A Helical Minibinder Against CTP Synthase

A tryptophan, set in a loop near a methionine and a phenylalanine, is the landmark of the site considered here. It belongs to a glutamine-hydrolyzing CTP synthase from Acidobacteriota, possibly represented by just one domain, and faces a minibinder of 64 residues. All structures and effects on binding described below are calculated, and none has been measured.

Target sequence: MKELWLLGDRDVRFMTHRALDAVIAQMPGNIRARWVGTDSREVARSADADGVWVVPGTPYRDNEAVYRAIERARVAGQPFLGTCGGFQYAVVEFARHVAGISDAAHAESEPDALKAVISQLPCSLVGQKRTIAVTPGTRLHRICGAAPFVGFHWCNFGVSPSFVDRLTEHGLVVSARADDAGVEAVELPGHPFYLATLFQPQVGSLDGEPLHPIIAEFVAAI

Starting binder: DLASEFFRAANAIRRAISEIMFELQFGPDDDGDDDDDEALEILRALNTFLNQLNRAMKEFLKEQ

Predicted complex (target, then binder):
């Protein structure tokens, strides 16, 4: 039995979280997927899970616990998926600990920060769909194929364009782009599975669609 | 300080707008049809305005 953590602060008022409940119901019989709240004492032991998915819903009740869980997954080679807020926090963690931007911040939780690598989008993508263009030669390209696809968003924050070059110079691969947010997915090619997307691939599960290919491949890597 | 309060207030309003949009678009007891599209467009525009306002305020407060 493999343990998959959905790290986030479950709130059934949000359709995107109800979609994650539907994803849990679609897990293969060898996967035990469960919610872990960001303020749970368990989060310190996140490396014991077989995979960690940092799910939407910012700000988290314990933001620092989320950053530490992402760091543990990156360093240990633990399969990691980040979506929406999970993407945003993954970029901040990488910026701080790999790209040498120790004061890198998320503008939602640190609105005055000088180095907001995650900053307000020029237009809101709450409830918005965009066409996602996938970068050839990436894991995301192998998962989803060459054709662009539609991505669903519920966000006001994304990667600041002024930091992209520094992130990529230190090994963060931008594997998808779209209008408005720019960077839509990032990955670490030397890691067994490290992928984060700004768009939310789980939403189709609420309508009974099969697991999104991104989620299916993440689960297969556990 | 006052700048920090401004940004925190803008973020709180943006979150509230997004929660209202959830209720209008996906609420369990709502009609679920498209007659709320005008309200959703207005609320989305308000979120965009607040994003742009935060960006403009940061430019104004850049160190001299």
């Amino acid at each position: 039995m493999k343990e998959l953590w959905l790290l986030g602060d479950r709130d059934v008022r949000f359709m995107t979280h109800r979609a994650l409940d539907a994803v849990i119901a679609q897990m293969p019989g060898n996967i035990r997927a469960r919610w872990v709240g960001t303020d749970s004492r368990e989060v310190a032991r996140s490396a014991d899970a077989d995979g960690v998915w940092v799910v939407p819903g910012t700000p988290y009740r314990d933001n620092e616990a989320v950053y530490r869980a992402i760091e543990r997954a990156r360093v240990a080679g633990q399969p990691f998926l980040g979506t929406c807020g999970g993407f945003q926090y993954a970029v901040v963690e990488f910026a701080r600990h790999v790209a040498g931007i120790s004061d890198a911040a998320h503008a939602e939780s640190e609105p005055d920060a000088l180095k907001a690598v995650i900053s307000q989008l020029p237009c809101s993508l709450v409830g918005q769909k965009r066409t996602i263009a996938v970068t050839p030669g990436t894991r995301l390209h192998r998962i989803c194929g060459a054709a662009p696809f539609v991505g669903f968003h519920w966000c006001n924050f994304g990667v600041s364009p002024s930091f992209v070059d520094r992130l990529t110079e230190h090994g963060l691969v931008v594997s998808a782009r779209a209008d408005d947010a720019g960077v839509e997915a990032v990955e670490l090619p030397g890691h067994p599975f490290y992928l984060a997307t700004l768009f939310q691939p789980q939403v189709g599960s609420l309508d009974g669609e099969p697991l999104h290919p991104i989620i299916a491949e993440f689960v297969a890597a556990i | 300080d006052l700048a920090s309060e401004f940004f925190r207030a803008a973020n709180a309003i943006r979150r509230a707008i997004s929660e209202i949009m959830f209720e209008l678009q996906f609420g369990p007891d709502d009609d679920g049809d498209d007659d709320d599209d005008e309200a959703l467009e207005i609320l989305r525009a308000l979120n965009t305005f607040l994003n742009q306002l935060n960006r403009a305020m940061k430019e104004f407060l850049k160190e001299q």

The binder's first helix runs from target Pro111 and Asp112 to the hydrophobic patch formed by Trp154, Phe14 and Met15. Its second helix follows the target segment from Gln120 to Gln128, hydrogen bonding to the backbone. Each variant is compared with the parent sequence, meaning the best design up to that point, and every replacement is in the binder.

The variant carrying F26I and N47F underperforms the parent sequence in silico by a wide margin. Binder Phe26 lies against target Met15 and Trp154, with a backbone hydrogen bond to target Arg18, while binder Asn47 only grazes Ser124, Val126 and Asn156. The variant cannot be placed reliably on the target. Isoleucine may cover the patch less well, or the new ring at 47 may crowd the interface.

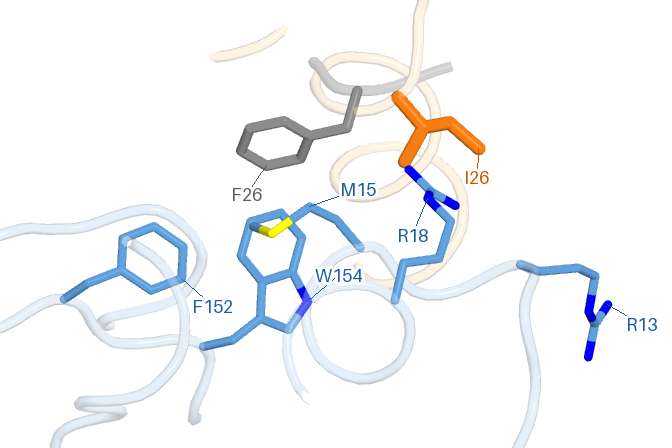
F26I, laid onto the earlier pose near target Met15, Arg18 and Trp154, with the old side chain gray, the new one orange and target residues blue. Each close-up shows one of several predicted models, with close polar atoms joined by dashes; the text counts only contacts that most of the models share.

Together, R15L and R44Q are expected to hurt badly. In the parent, binder Arg15 rests on target Pro59, and binder Arg44 lies along Gln128 while hydrogen bonding to the Val126 backbone. No dependable complex emerges for the variant. Both replacements give up reach and positive charge, and either could be responsible.

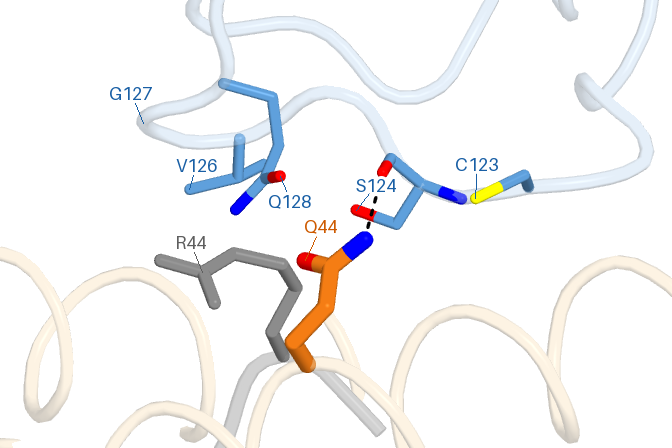
R44Q beside target Val126, Gly127 and Gln128.

Q52R alone also underperforms in silico, though less severely. Binder Gln52 hydrogen bonds to the backbone of target Pro122. Arginine could in principle do the same, yet the variant's binding mode is uncertain, and the contacts do not say why.

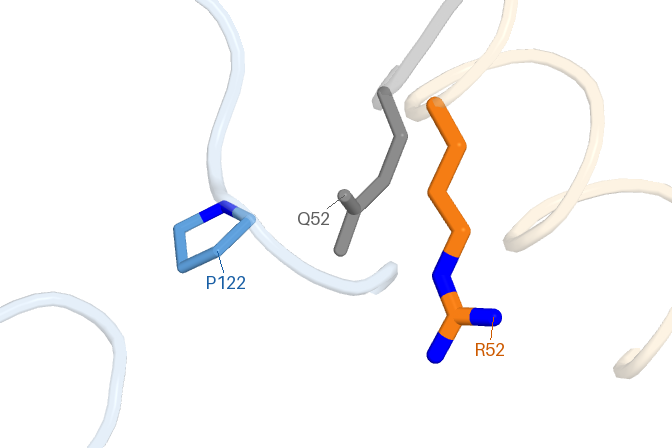
Q52R beside target Pro122.

R14N is expected to make little difference. Binder Arg14 leans on target Asn156, which the shorter asparagine scarcely reaches. Meanwhile binder Asn11 gains a hydrogen bond to Gln120, Phe22 meets target Arg13, and Asn47 settles against Ser124, perhaps offsetting the loss. The starting design remains the parent.

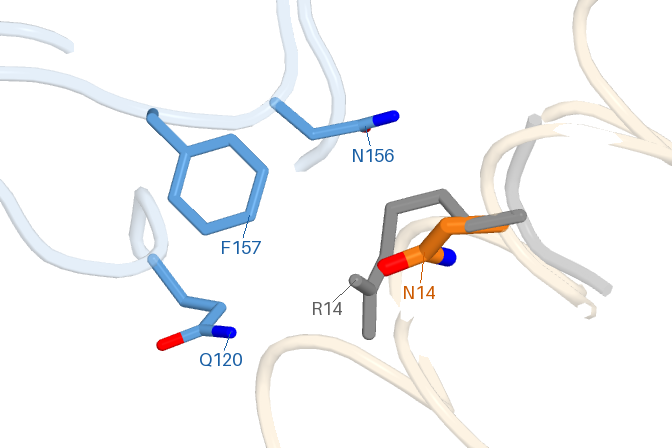
R14N with target Gln120, Asn156 and Phe157.

With F22H, the binder outperforms the parent sequence in silico. Binder Phe22 sits among target Phe14, Met15 and Trp154. Histidine keeps those contacts and adds a hydrogen bond to the Met15 backbone, which plausibly explains the gain: a flat ring with polar nitrogens can serve both a hydrophobic surface and the main chain beside it. Elsewhere, binder Asn51 shifts its hydrogen bond with Asn156 to that residue's backbone, while binder Arg15 and Met21 loosen from Pro59 and Trp154, respectively. F22H is carried forward.

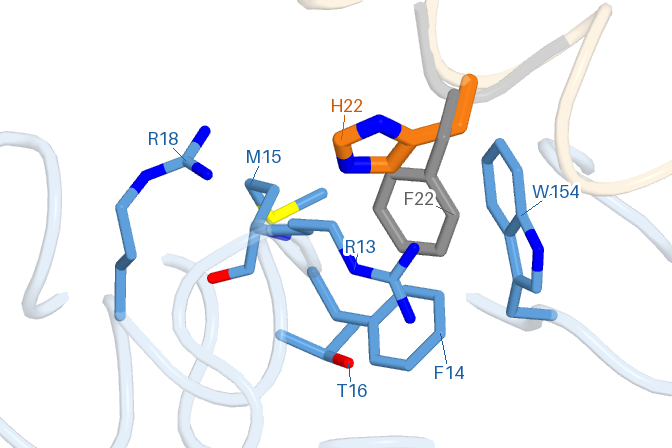
F22H among target Phe14, Met15 and Trp154.

Combining F7K with N51T is expected to hurt greatly. Binder Phe7 covers target Pro111 and Asp112, and binder Asn51 touches Gln120 while hydrogen bonding to the backbones of Leu121 and Asn156. The variant has no trustworthy placement. Lysine might complement the aspartate but offers proline less nonpolar surface, and threonine may be too short to bridge the backbones. The effects cannot be separated.

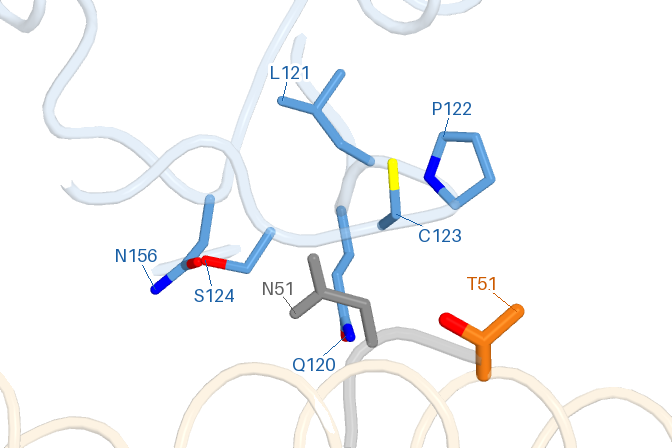
N51T near target Gln120, Leu121 and Asn156.

The single replacement N51Y falls far below the parent in silico, and the modelled complex becomes unreliable. The small amide of asparagine can both donate and accept hydrogen bonds at close range. Tyrosine carries its hydroxyl at the end of a bulky ring, and probably cannot reproduce the links to target Leu121 and Asn156.

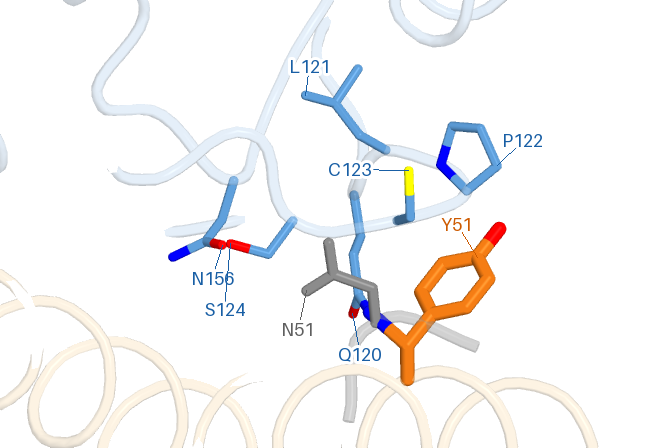
N51Y near target Gln120, Leu121 and Asn156.

The variant with F7L and Q52R outperforms the parent sequence in silico by a wide margin. Binder Leu7 lies on target Pro111 and Asp112 as phenylalanine did, Arg52 retains the hydrogen bond to the Pro122 backbone, and binder Asn51 now also nestles against Leu121. So modest a change in contacts does not explain the size of the gain. Q52R alone underperformed earlier, which makes leucine a tempting explanation, but that parent lacked His22 and F7L is not tested alone. Both replacements are kept.

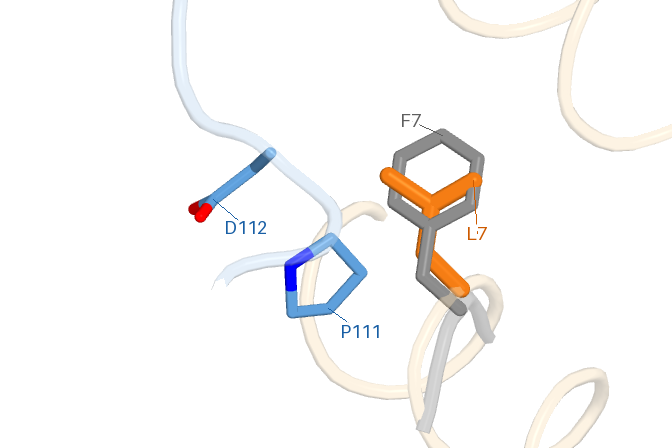
F7L against target Pro111 and Asp112.

A heavy penalty is expected from S18F. In the current parent, binder Ser18 fits against target Val126 and hydrogen bonds to Asn156. With phenylalanine, no convincing complex forms in the model. Although a ring might seem a good partner for valine, it removes the hydroxyl and likely needs more room than this position affords.

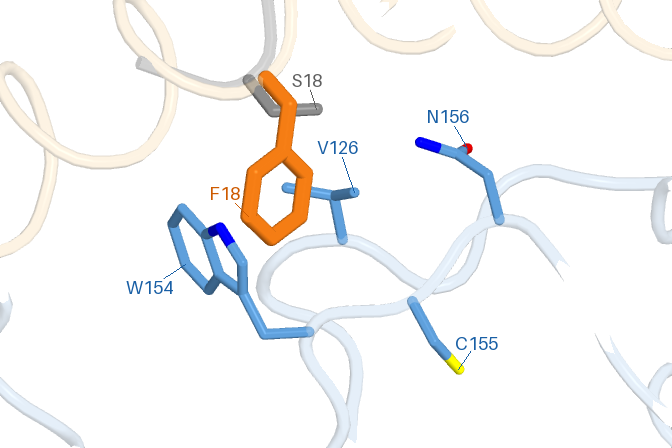
S18F, laid onto the earlier pose near target Val126, Trp154 and Asn156.

R8Q with R15F is likewise expected to hurt substantially. Binder Arg8 touches target Pro111, and binder Arg15 now combines its Pro59 contact with a salt bridge to Glu108. The variant's position on the target is unresolved. Phenylalanine cannot form that salt bridge, and removing both charges may weaken attraction to this acidic loop, though neither replacement is isolated.

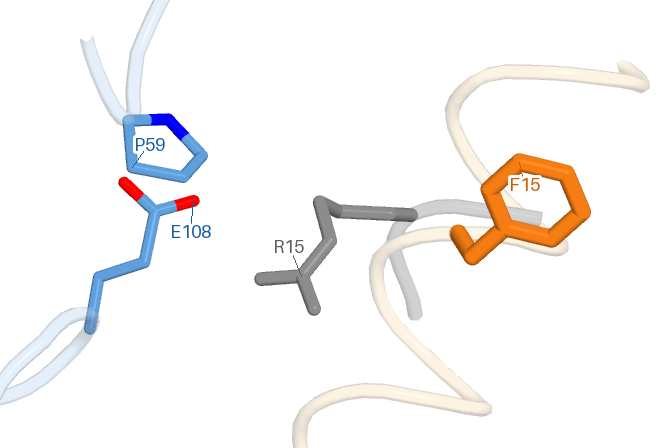
R15F, laid onto the earlier pose near target Pro59 and Glu108.

The pair L7Y and T48F underperforms sharply in silico, leaving the binding mode in doubt. Binder Leu7 covers target Pro111 and Asp112, while binder Thr48 rests against Cys123 and hydrogen bonds to the Ser124 backbone. Phenylalanine at 48 loses the hydroxyl and adds bulk close to the target's main chain. That is a plausible cause, but the tyrosine may contribute as well.

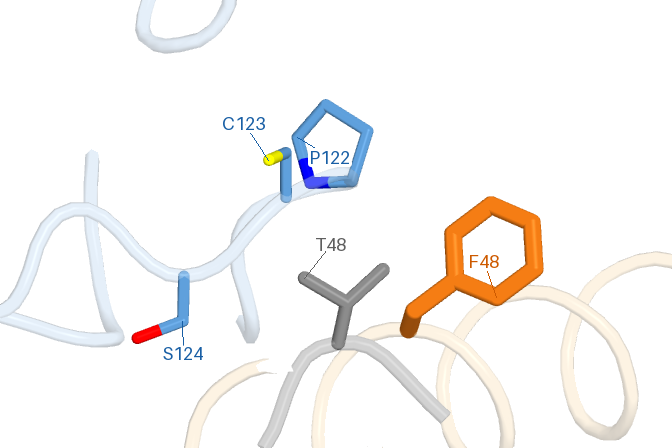
T48F beside target Pro122, Cys123 and Ser124.

N51L, too, is expected to hurt severely, and it yields no reliable complex. Leucine is close to asparagine in size and shape and might preserve the contacts with target Gln120 and Leu121, but its side chain cannot hydrogen bond to the Leu121 and Asn156 backbones. Read alongside the tyrosine and threonine variants, this suggests that binder position 51 needs the amide's particular polar geometry.

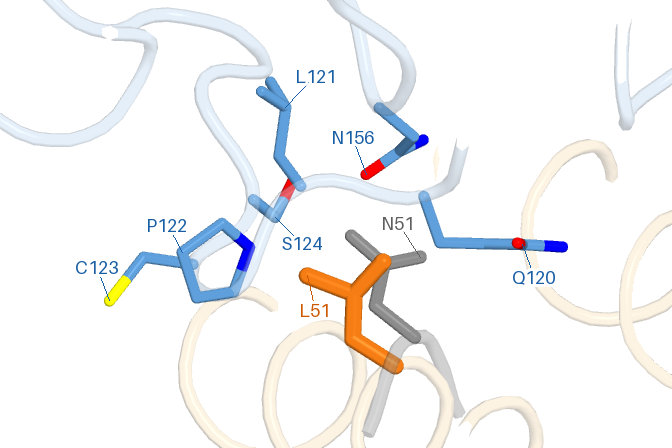
N51L, laid onto the earlier pose near target Gln120, Leu121 and Asn156.

When R14V accompanies R52T, the binder greatly underperforms its parent in silico. The original arginines reach target Asn156 and the Pro122 backbone, respectively, and the variant cannot be positioned with confidence. Asparagine was tolerated at 14 in an earlier parent, so shortening there is not necessarily the cause. Threonine may fall short of Pro122, and both new residues are beta-branched, a shape that helices accommodate poorly.

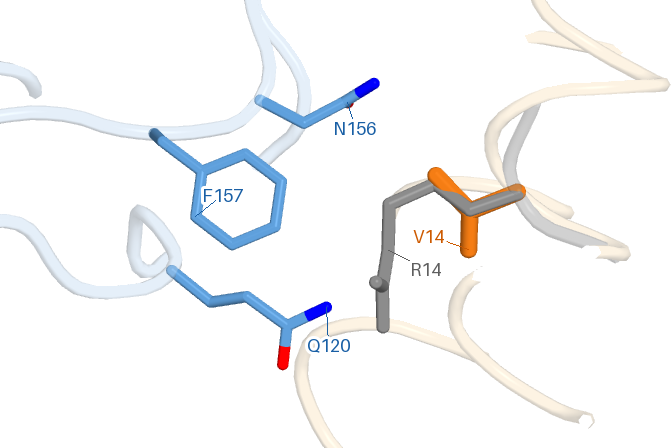
R14V with target Gln120, Asn156 and Phe157.

N47M is expected to hurt considerably. Methionine makes firm contact with target Ser124, Val126 and Asn156, which binder Asn47 merely brushes. Along the first helix, however, binder Leu7 loses Asp112, Arg15 loses its salt bridge to Glu108, and Ser18 parts from Val126. The longer side chain may act as a wedge, improving its own fit while displacing the neighboring helix.

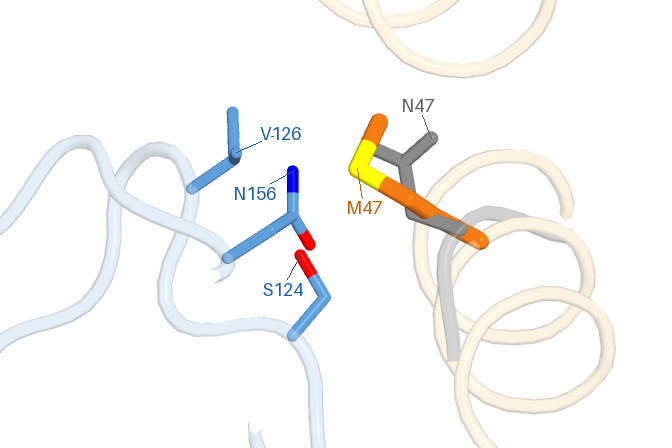
N47M against target Ser124, Val126 and Asn156.

A3V together with N54S outperforms the parent sequence in silico. Neither alanine nor valine at binder position 3 has a lasting contact with the target, and Ser54 touches Gln120 as asparagine did. Binder Ser4 sits more closely against Asp112, while Ser18 gives up its hydrogen bond to Asn156. These shifts offer no clear explanation, and the credit cannot be divided. Both replacements are retained.

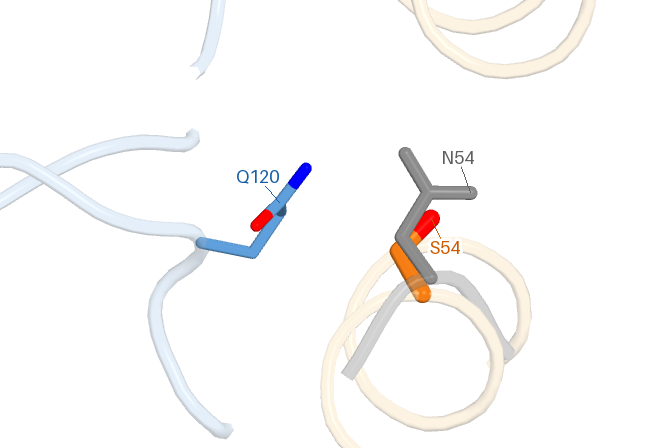
N54S beside target Gln120.

This variant is the best design overall. It carries A3V, F7L, F22H, Q52R and N54S, has a confidently predicted interface, and far outperforms the starting binder in silico.

Final binder: DLVSEFLRAANAIRRAISEIMHELQFGPDDDGDDDDDEALEILRALNTFLNRLSRAMKEFLKEQ

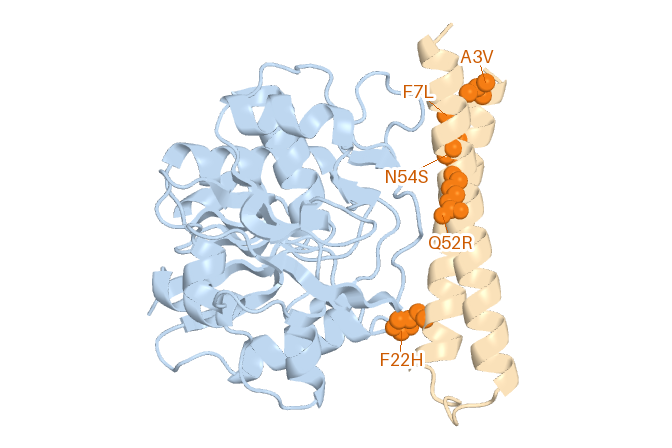
The final complex, with the target pale blue, the binder pale orange and side chains that differ from the start shown as orange spheres.

The predictions favor a binder that covers the target's hydrophobic patch while satisfying its exposed backbone. Around target Trp154, Phe14 and Met15, this means binder Met21, Phe26 and, at 22, a histidine that both covers the surface and hydrogen bonds. Along the second helix, binder Thr48, Asn51, Arg52 and Arg55 supply polar partners for the backbone from Gln120 to Ser124. Asn51 is the best-supported requirement, since every variant that replaces it is expected to hurt badly.

At the target loop bearing Glu108, Pro111 and Asp112, the favored arrangement is leucine at binder position 7, hydrogen bonds from Ser4, Asn11 and Lys58, and arginines at 8 and 15. The evidence for positions 7, 8, 15, 26, 44 and 48 comes only from paired replacements and is correspondingly less certain. Near target Val126 and Asn156, the predictions favor small polar residues at binder positions 18 and 47. They argue against adding hydrophobic bulk there, even where it creates new contacts, and against exchanging a backbone hydrogen bond partner for a nonpolar side chain.